# Reading a Predicted Antibody Interface on Cx9C Motif-Containing Protein 4

The target was the Cx9C motif-containing protein 4, mitochondrial, from Sporidiobolaceae.

Target sequence: MPVSSDPPCHPEACAIQTCLMNKGYQEERCVAHILKLYECCATLYQQRGDGAEGGPSCPNPTVLRRKLEQMKGAAGKQ

Starting antibody Fv, with its heavy chain (HC) and light chain (LC): VH: QVQLQQSGAELVKPGASVKLSCKASGYIFVLYGMYWVKQRPGQGLEWIGEINPLEGTTNFNEKFKSKATLTVDKSSSTAYMQLSSLTSEDSAVYYCTRPGSHAYWGQGTLVTVSA VL: DIQMTQSPASLSVSVGETVTITCRASENIDNFLAWYQQKQGKSPQLLVYAASKLADGVPSRFSGSGSGTQYSLKINSLQSEDFGSYYCQHVAGGLMTFGGGTKLEIK

Modelled complex:
């Protein structure tokens, strides 16, 4: 469903916006929502290939893989 | 590197309109609200309004609700502010800013309203 | 609408002194309060967010404190590069408010 949204992963992007507004734009308090967006974007590229349009909400596949690695390493895989 | 790059200085006549731009780079543009701020020479910072680039919804300081119009172009990651019915009171530097734990500001655009 | 009352409006102080700037909100703002420094002709730069959290790269002589409706920025051992204007800012729910500002002049 989120990968099939127009634009793709739109519900995940909305959740980040809501979190930021409710947390005084403290990004570190919204990391779980950011991770969910990136996981949605990763699923999109897995299903449609790295050449697929990610839309306005998804970074390109190379940037996405780097960001996911950084976030999972920093979070300590809790 | 996050950057907010604003358009160049404007010299305009009273009663005219001007459209200012703020191009964002280095982050996913639609995820963060974009705020606009006015500063007259030697004066403090005054909030104008905010636009949510994902949904296109806006919030305004009531003082500016009839003065400013906010839009975005998602494909170019650019926010716009149009100021209408300009008077000398509108002569100021205008900033775009993205607040947060890491706050980013454009370099400012000087608007001068002169007969 | 939330109103922010910042004081003092200006200060003239010597290098090495300790300075405190205050900001009062018209209602509880739940520590959604930031402090900015603005040098002449430059964009504002973040010093403190969430009332007390120091932004990256900001010297430890700066500190923020407060809760509810009353907040403070403290500068210990003032340096010559600290002159300029200071603003408190509240951001929540798509709304933003600044205090009136404090002009800090080095004696």

Every structure and every effect on binding described here was computed; nothing was measured at the bench.

## 1. HC Ser101Asp + LC Lys53Arg

The effect of HC Ser101Asp + LC Lys53Arg on target engagement was predicted to be comparable to that of the template, the starting antibody, which therefore stayed in place. Residues are numbered sequentially along each chain. HC Ser101, in CDR-H3, hydrogen-bonded to target Glu28 and to the backbone of target Glu27. Asp101 bonded to the backbones of both, but set a negative charge beside two others. LC Arg53, in CDR-L2, kept the salt bridge that Lys53 made with target Glu28. Perhaps the extra bonding and the repulsion offset each other.

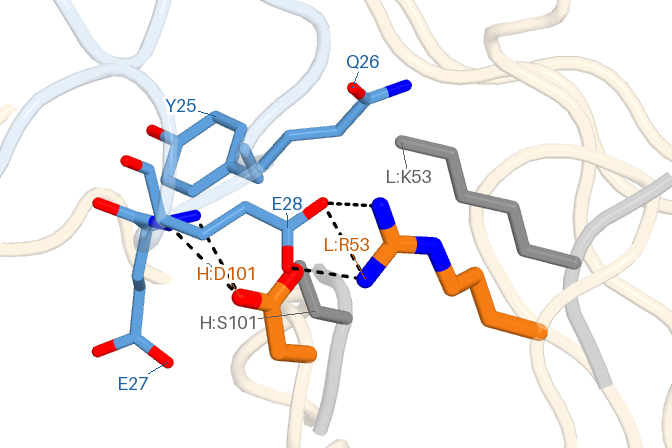
Close-up of HC Ser101Asp + LC Lys53Arg with target residues Tyr25, Gln26, Glu27 and Glu28; the old side chains are gray, the new ones orange and the target's residues blue. Dashes in these pictures mark polar contacts in a single prediction; the text goes by what most predictions agree on, which may be fewer bonds.

## 2. HC Ser101Asp + HC Ala103Gly + LC Gly93Lys

HC Ser101Asp + HC Ala103Gly + LC Gly93Lys was predicted to enhance affinity for the target, and this mutant became the new template. Asp101 again bonded to the backbones of target Glu27 and Glu28, despite the like charges. In CDR-L3, Gly93 had made only slight contact with target Met21, whereas Lys93 hydrogen-bonded to target Asn22. HC position 103 touched nothing on the target before or after. Lys93 may have helped by adding a polar side chain where glycine had none, but the three replacements came together and the credit cannot be divided.

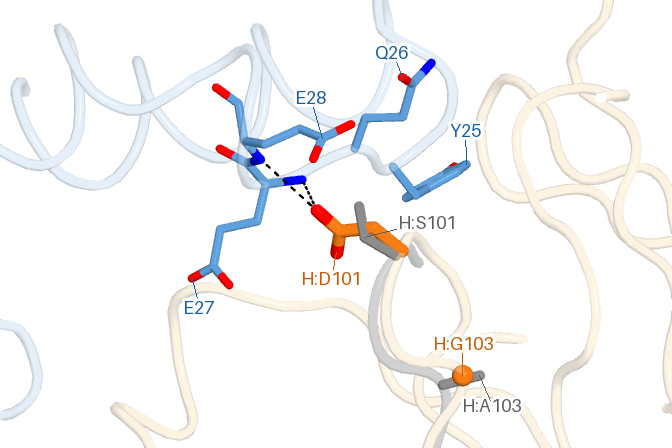
Close-up of HC Ser101Asp + HC Ala103Gly with target residues Tyr25, Gln26, Glu27 and Glu28.

## 3. LC Tyr49Ile + LC Lys93Tyr

The predicted binding outcome for LC Tyr49Ile + LC Lys93Tyr, with the template as the point of comparison, was a loss, and neither replacement was kept. LC Tyr49 is a framework residue that still reaches the target: it hydrogen-bonded to target Glu28 and packed against Glu28 and Gln26. Ile49 made only marginal contacts. At LC 93, Tyr lost the hydrogen bond from Lys to target Asn22. A plausible reading is that isoleucine, with no polar group on its side chain, could not replace tyrosine's bond to the acidic Glu28.

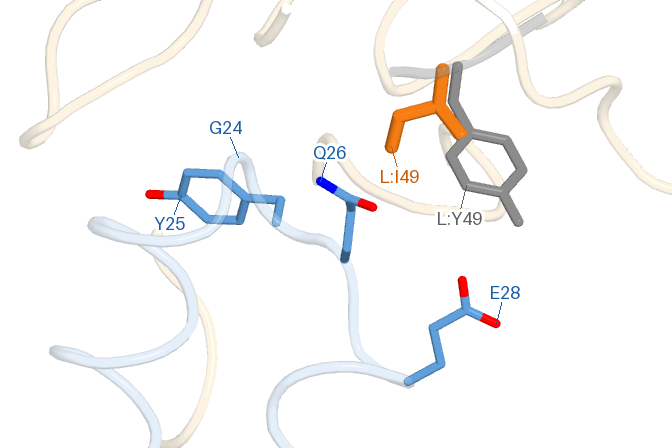
Close-up of LC Tyr49Ile with target residues Gly24, Tyr25, Gln26 and Glu28.

## 4. HC Tyr35Pro + HC Arg98Pro

With HC Tyr35Pro + HC Arg98Pro, the binder was expected to bind far less tightly, so the template stood. HC Tyr35, in CDR-H1, had hydrogen-bonded to target Tyr25, and HC Arg98, in CDR-H3, had formed a salt bridge with target Glu27. Neither proline made a steady contact with the target. The simplest inference is that the small, uncharged ring of proline could supply neither interaction, though the pair does not show which loss mattered more.

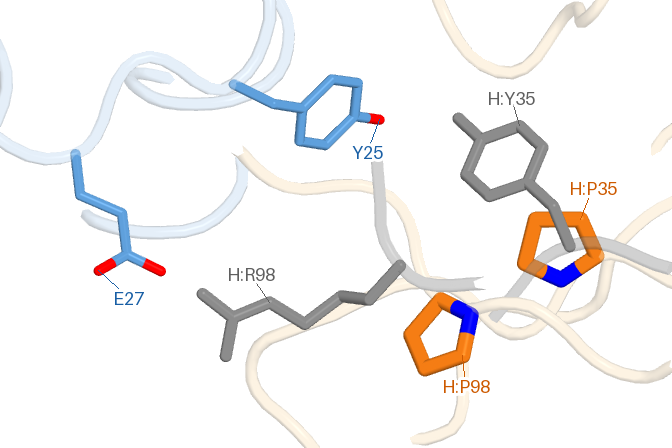
Close-up of HC Tyr35Pro + HC Arg98Pro with target residues Tyr25 and Glu27.

## 5. HC Leu54His + HC Gly100Arg

HC Leu54His + HC Gly100Arg was assessed next; the mutant was predicted to underperform the template by a wide margin, and it was dropped. In the template, HC Leu54, in CDR-H2, lay against target His10, Ala13, Cys14 and Gln17, while HC Gly100, in CDR-H3, only grazed target Tyr25. For the mutant, the model could not place the binder on the target with any confidence, so there are no new contacts to interpret. The cause stays open.

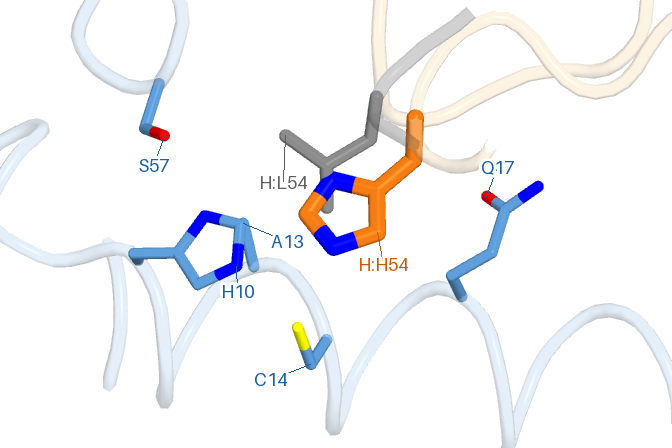
Close-up of HC Leu54His with target residues His10, Ala13, Cys14, Gln17 and Ser57.

## 6. HC Asp101Tyr

The effect of HC Asp101Tyr on target engagement was predicted to be a large reduction relative to the template, which was retained. This was a single replacement, so the result belongs to it alone. Asp101 had hydrogen-bonded to the backbones of target Glu27 and Glu28, and its own backbone had bonded to that of target Tyr25. Tyr101 kept only packing against Glu27. It did remove a like charge, yet that relief evidently did not compensate. Tyrosine's bulk probably suits this spot poorly.

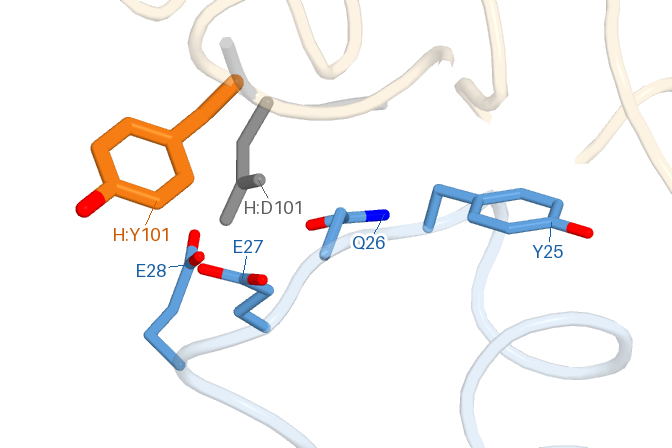
Close-up of HC Asp101Tyr with target residues Tyr25, Gln26, Glu27 and Glu28.

## 7. HC Tyr35Met

HC Tyr35Met was predicted to enhance affinity for the target, and Met35 was carried forward in a new template. Again, a single replacement isolates the effect. Tyr35 had hydrogen-bonded to target Tyr25; Met35 gave up that bond and packed against the same residue instead. Nearby, HC Glu50 gained a hydrogen bond to target Tyr25. The likely lesson is that a flexible, nonpolar side chain can suit an aromatic neighbor better than a polar contact does.

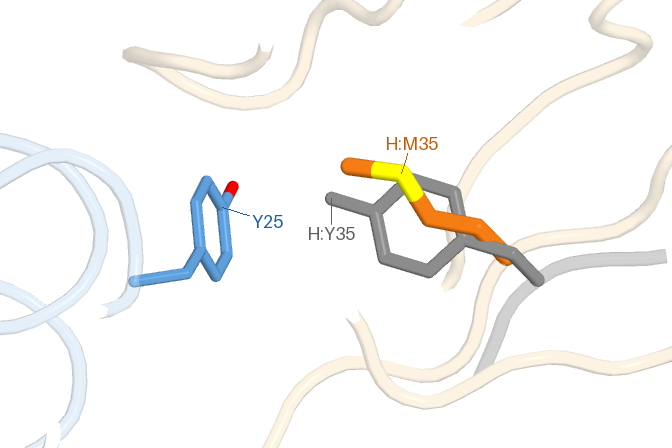
Close-up of HC Tyr35Met with target residue Tyr25.

## 8. HC Glu50Leu + HC Asp101Ser + LC Phe32Pro

The predicted binding outcome for HC Glu50Leu + HC Asp101Ser + LC Phe32Pro, with the template as the point of comparison, was a loss; all three were discarded. HC Leu50, in CDR-H2, exchanged Glu50's hydrogen bond to target Tyr25 for packing, while Met35 lost its own packing there. Ser101 bonded to target Glu28 but no longer to the backbones of Glu27 and Glu28. In CDR-L1, Phe32 had covered target Asn22, Lys23 and Gly24; Pro32 touched only Gln26. The smaller proline probably covered less surface, but the three effects cannot be separated.

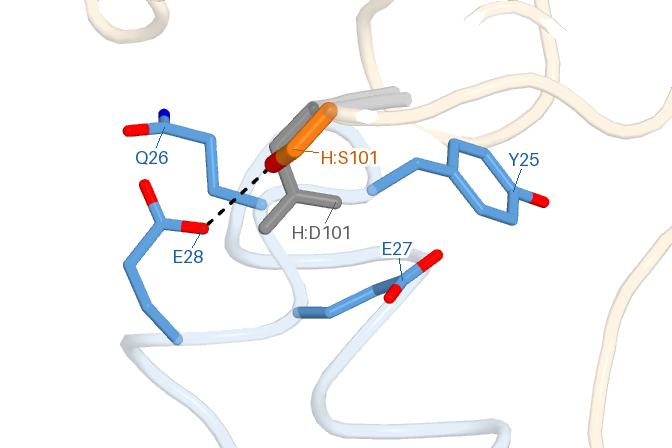
Close-up of HC Asp101Ser with target residues Tyr25, Gln26, Glu27 and Glu28.

## 9. HC Pro99Val

With HC Pro99Val, the binder was expected to bind far less tightly, and Pro99 stayed in the template. The direct contact hardly explains this: in CDR-H3, both Pro99 and Val99 packed against target Tyr25. The changes lay around it, where Met35 lost its packing on Tyr25 and Glu50 lost its hydrogen bond to the same residue. Proline is the more rigid residue, so the replacement may have let the loop shift, but that is only an inference.

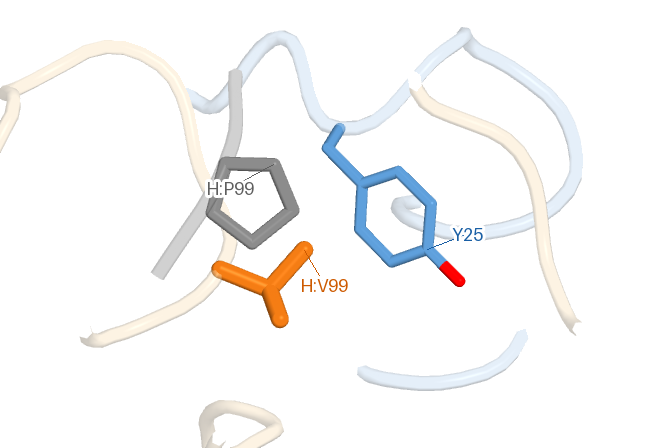
Close-up of HC Pro99Val with target residue Tyr25.

## 10. HC Glu55Tyr + LC Gly94Arg

HC Glu55Tyr + LC Gly94Arg came next; the mutant was predicted to underperform the template, which did not change. HC Glu55, in CDR-H2, had hydrogen-bonded to target His10 and packed against it. Tyr55 left the histidine and packed against target Cys14. In CDR-L3, the backbone of Gly94 had bonded to target Tyr25; Arg94 lost that bond and lay against target Met21. An acidic side chain is a natural partner for histidine, which may account for part of the loss.

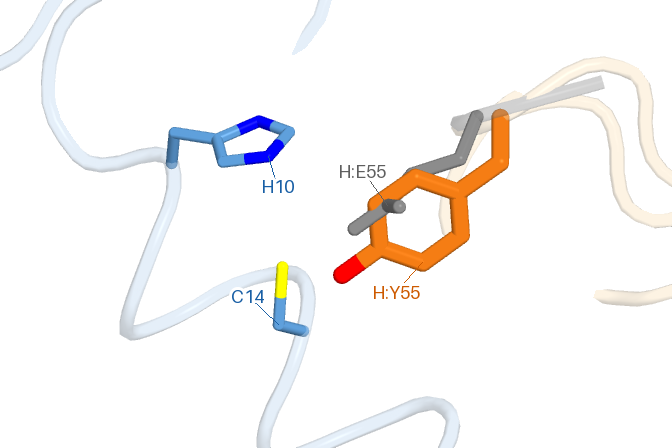
Close-up of HC Glu55Tyr with target residues His10 and Cys14.

## 11. HC Gly100Asn + HC Asp101Lys + LC Gly94Glu

The effect of HC Gly100Asn + HC Asp101Lys + LC Gly94Glu on target engagement was predicted to be a large reduction relative to the template, and none of the three was kept. On paper the charges looked better: Lys101 formed a salt bridge with target Glu28, and Asn100 hydrogen-bonded to target Glu27. But Asp101's bonds to the backbones of those two residues vanished, as did the bond from the backbone of LC Gly94 to target Tyr25. Matching the charge, it seems, did not make up for the contacts lost.

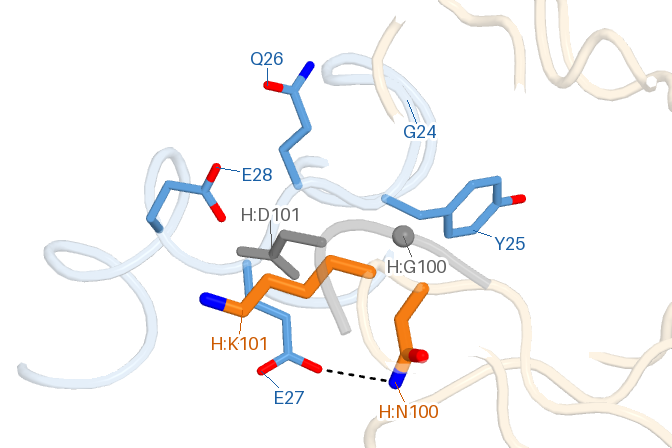
Close-up of HC Gly100Asn + HC Asp101Lys with target residues Gly24, Tyr25, Gln26, Glu27 and Glu28.

## 12. HC Tyr32Ile + LC Phe32Arg

HC Tyr32Ile + LC Phe32Arg was predicted to reduce affinity for the target sharply, so the template held. HC Tyr32, in CDR-H1, had packed against target Leu20 and Glu27 and hydrogen-bonded to Glu27. Ile32 kept only Leu20. LC Arg32 bonded to the backbone of target Asn22 and packed against Gly24, but lost Phe32's broader coverage, including target Lys23. Both positions gave up an aromatic ring, and that shared loss is a reasonable suspect, though neither replacement was tested alone.

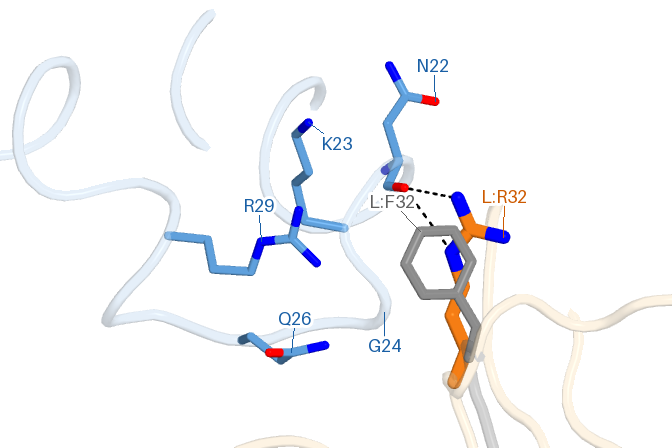
Close-up of LC Phe32Arg with target residues Asn22, Lys23, Gly24, Gln26 and Arg29.

## 13. HC Asn52Lys + HC Asn59Leu

The predicted binding outcome for HC Asn52Lys + HC Asn59Leu, with the template as the point of comparison, was a wash, and the template was left as it was. Both positions are in CDR-H2. Asn52 had hydrogen-bonded to target Gln17 and packed against it; Lys52 kept the packing and extended to target Met21. Position 59 had no steady contact with the target in either form. Lysine's longer side chain may have made up in packing what it lost in hydrogen bonding.

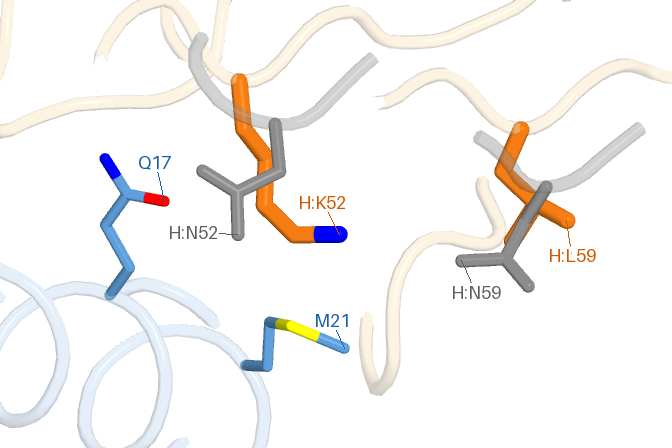
Close-up of HC Asn52Lys + HC Asn59Leu with target residues Gln17 and Met21.

## 14. HC Leu31Asn + HC Met35Tyr

With HC Leu31Asn + HC Met35Tyr, the binder was expected to bind less tightly, and the template kept Leu31 and Met35. Both positions are in CDR-H1. Leu31 had packed against target Ala13, Ile16 and Leu37; Asn31 retained only Ile16, plus the backbone bond to target Gln17. Tyr35, the starting residue, both packed against target Tyr25 and hydrogen-bonded to it, while Glu50's bond to Tyr25 disappeared. In keeping with the earlier gain from Tyr35Met, the polar hydroxyl may be unwelcome at position 35. The share due to Asn31 is unknown.

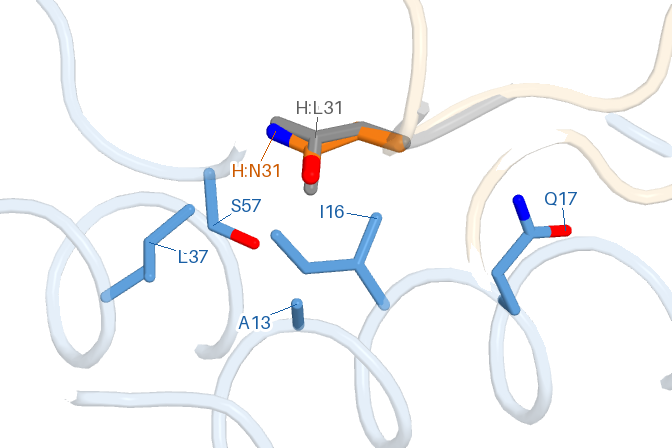
Close-up of HC Leu31Asn with target residues Ala13, Ile16, Gln17, Leu37 and Ser57.

## 15. HC Asn59Leu + HC Asp101Tyr + LC Ala50Leu

HC Asn59Leu + HC Asp101Tyr + LC Ala50Leu was then assessed; the mutant was predicted to underperform the template by a wide margin, and was rejected. Tyr101 made only glancing contact with target residues 25 to 28, without Asp101's bonds to the backbones of Glu27 and Glu28. LC Leu50, in CDR-L2, packed more firmly on target Gln26 than Ala50 had, and HC Leu59 barely met target Met21. The bulky Tyr101 is the likeliest culprit, since that replacement alone had already brought a large predicted loss.

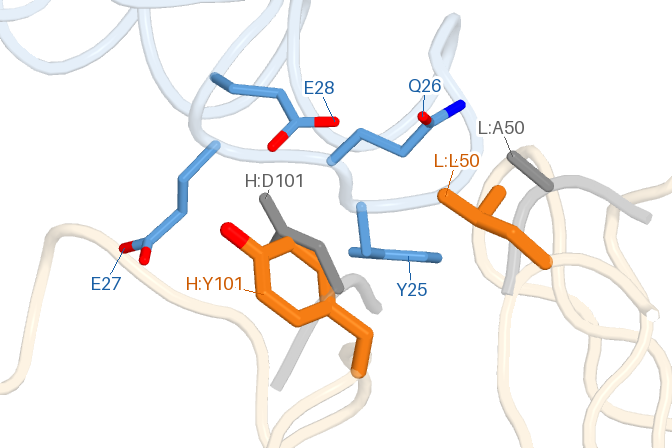
Close-up of HC Asp101Tyr + LC Ala50Leu with target residues Tyr25, Gln26, Glu27 and Glu28.

## 16. HC Leu31Asn + HC Met35Phe

The effect of HC Leu31Asn + HC Met35Phe on target engagement was predicted to be an improvement relative to the template, and both replacements were carried forward. Asn31 lost Leu31's packing on target Ala13, Ile16 and Leu37, keeping the backbone bond to target Gln17. Phe35 packed against target Tyr25, as Met35 had. The telling comparison is with the Asn31 + Tyr35 mutant, which differs only at position 35 and was predicted to be worse than this same template. Phenylalanine is tyrosine without the hydroxyl, so an aromatic but nonpolar side chain appears to suit this spot. Whether Asn31 helped is unresolved.

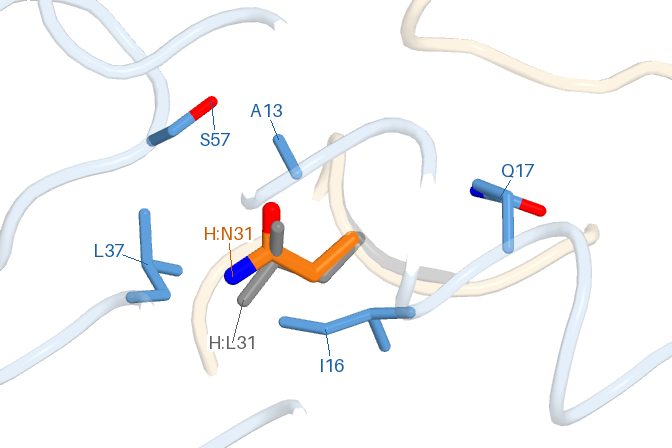
Close-up of HC Leu31Asn with target residues Ala13, Ile16, Gln17, Leu37 and Ser57.

## The final design

This last mutant was the best overall, with predicted binding far better than the starting antibody's. It carried HC Leu31Asn, Tyr35Phe, Ser101Asp and Ala103Gly, and LC Gly93Lys.

Final design, HC and LC: VH: QVQLQQSGAELVKPGASVKLSCKASGYIFVNYGMFWVKQRPGQGLEWIGEINPLEGTTNFNEKFKSKATLTVDKSSSTAYMQLSSLTSEDSAVYYCTRPGDHGYWGQGTLVTVSA VL: DIQMTQSPASLSVSVGETVTITCRASENIDNFLAWYQQKQGKSPQLLVYAASKLADGVPSRFSGSGSGTQYSLKINSLQSEDFGSYYCQHVAKGLMTFGGGTKLEIK

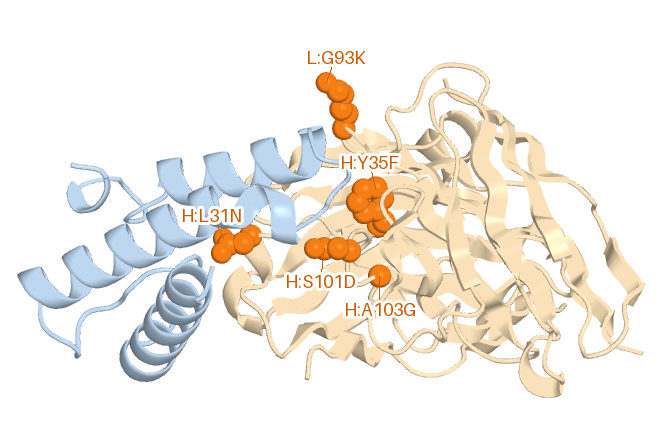
The whole final complex, with the target in pale blue, the binder in pale orange and the side chains that differ from the start as orange spheres.

## What this target wants from a binder

The predictions favor a nonpolar side chain at HC 35, facing target Tyr25. Met beat Tyr there on its own, and Phe beat Tyr when Asn31 was present. Proline, tested only beside the loss of Arg98, made no contact. HC Pro99 is best left alone, since even Val was costly.

Around target Glu27 and Glu28, they favor a compact, polar residue at HC 101 that can bond to the target's backbone. Asp sat in the best designs despite its charge, Tyr was strongly disfavored on its own, and Lys fared badly in company. Positive charge looks more useful at HC 98 and LC 53, where salt bridges reach Glu27 and Glu28; at LC 53, Arg seemed to serve as well as Lys.

With less certainty, because the replacements came in groups, the predictions favor keeping aromatic rings at HC 32, LC 32 and LC 49, leucine at HC 54, glutamate at HC 55 near target His10, and glycine at HC 100 and LC 94. Lysine at LC 93 arrived with a gain, and HC 52 seems to tolerate either Asn or Lys.

Above all, a new contact is not necessarily a better one: several mutants gained a salt bridge, a hydrogen bond or extra packing and were still predicted to bind worse.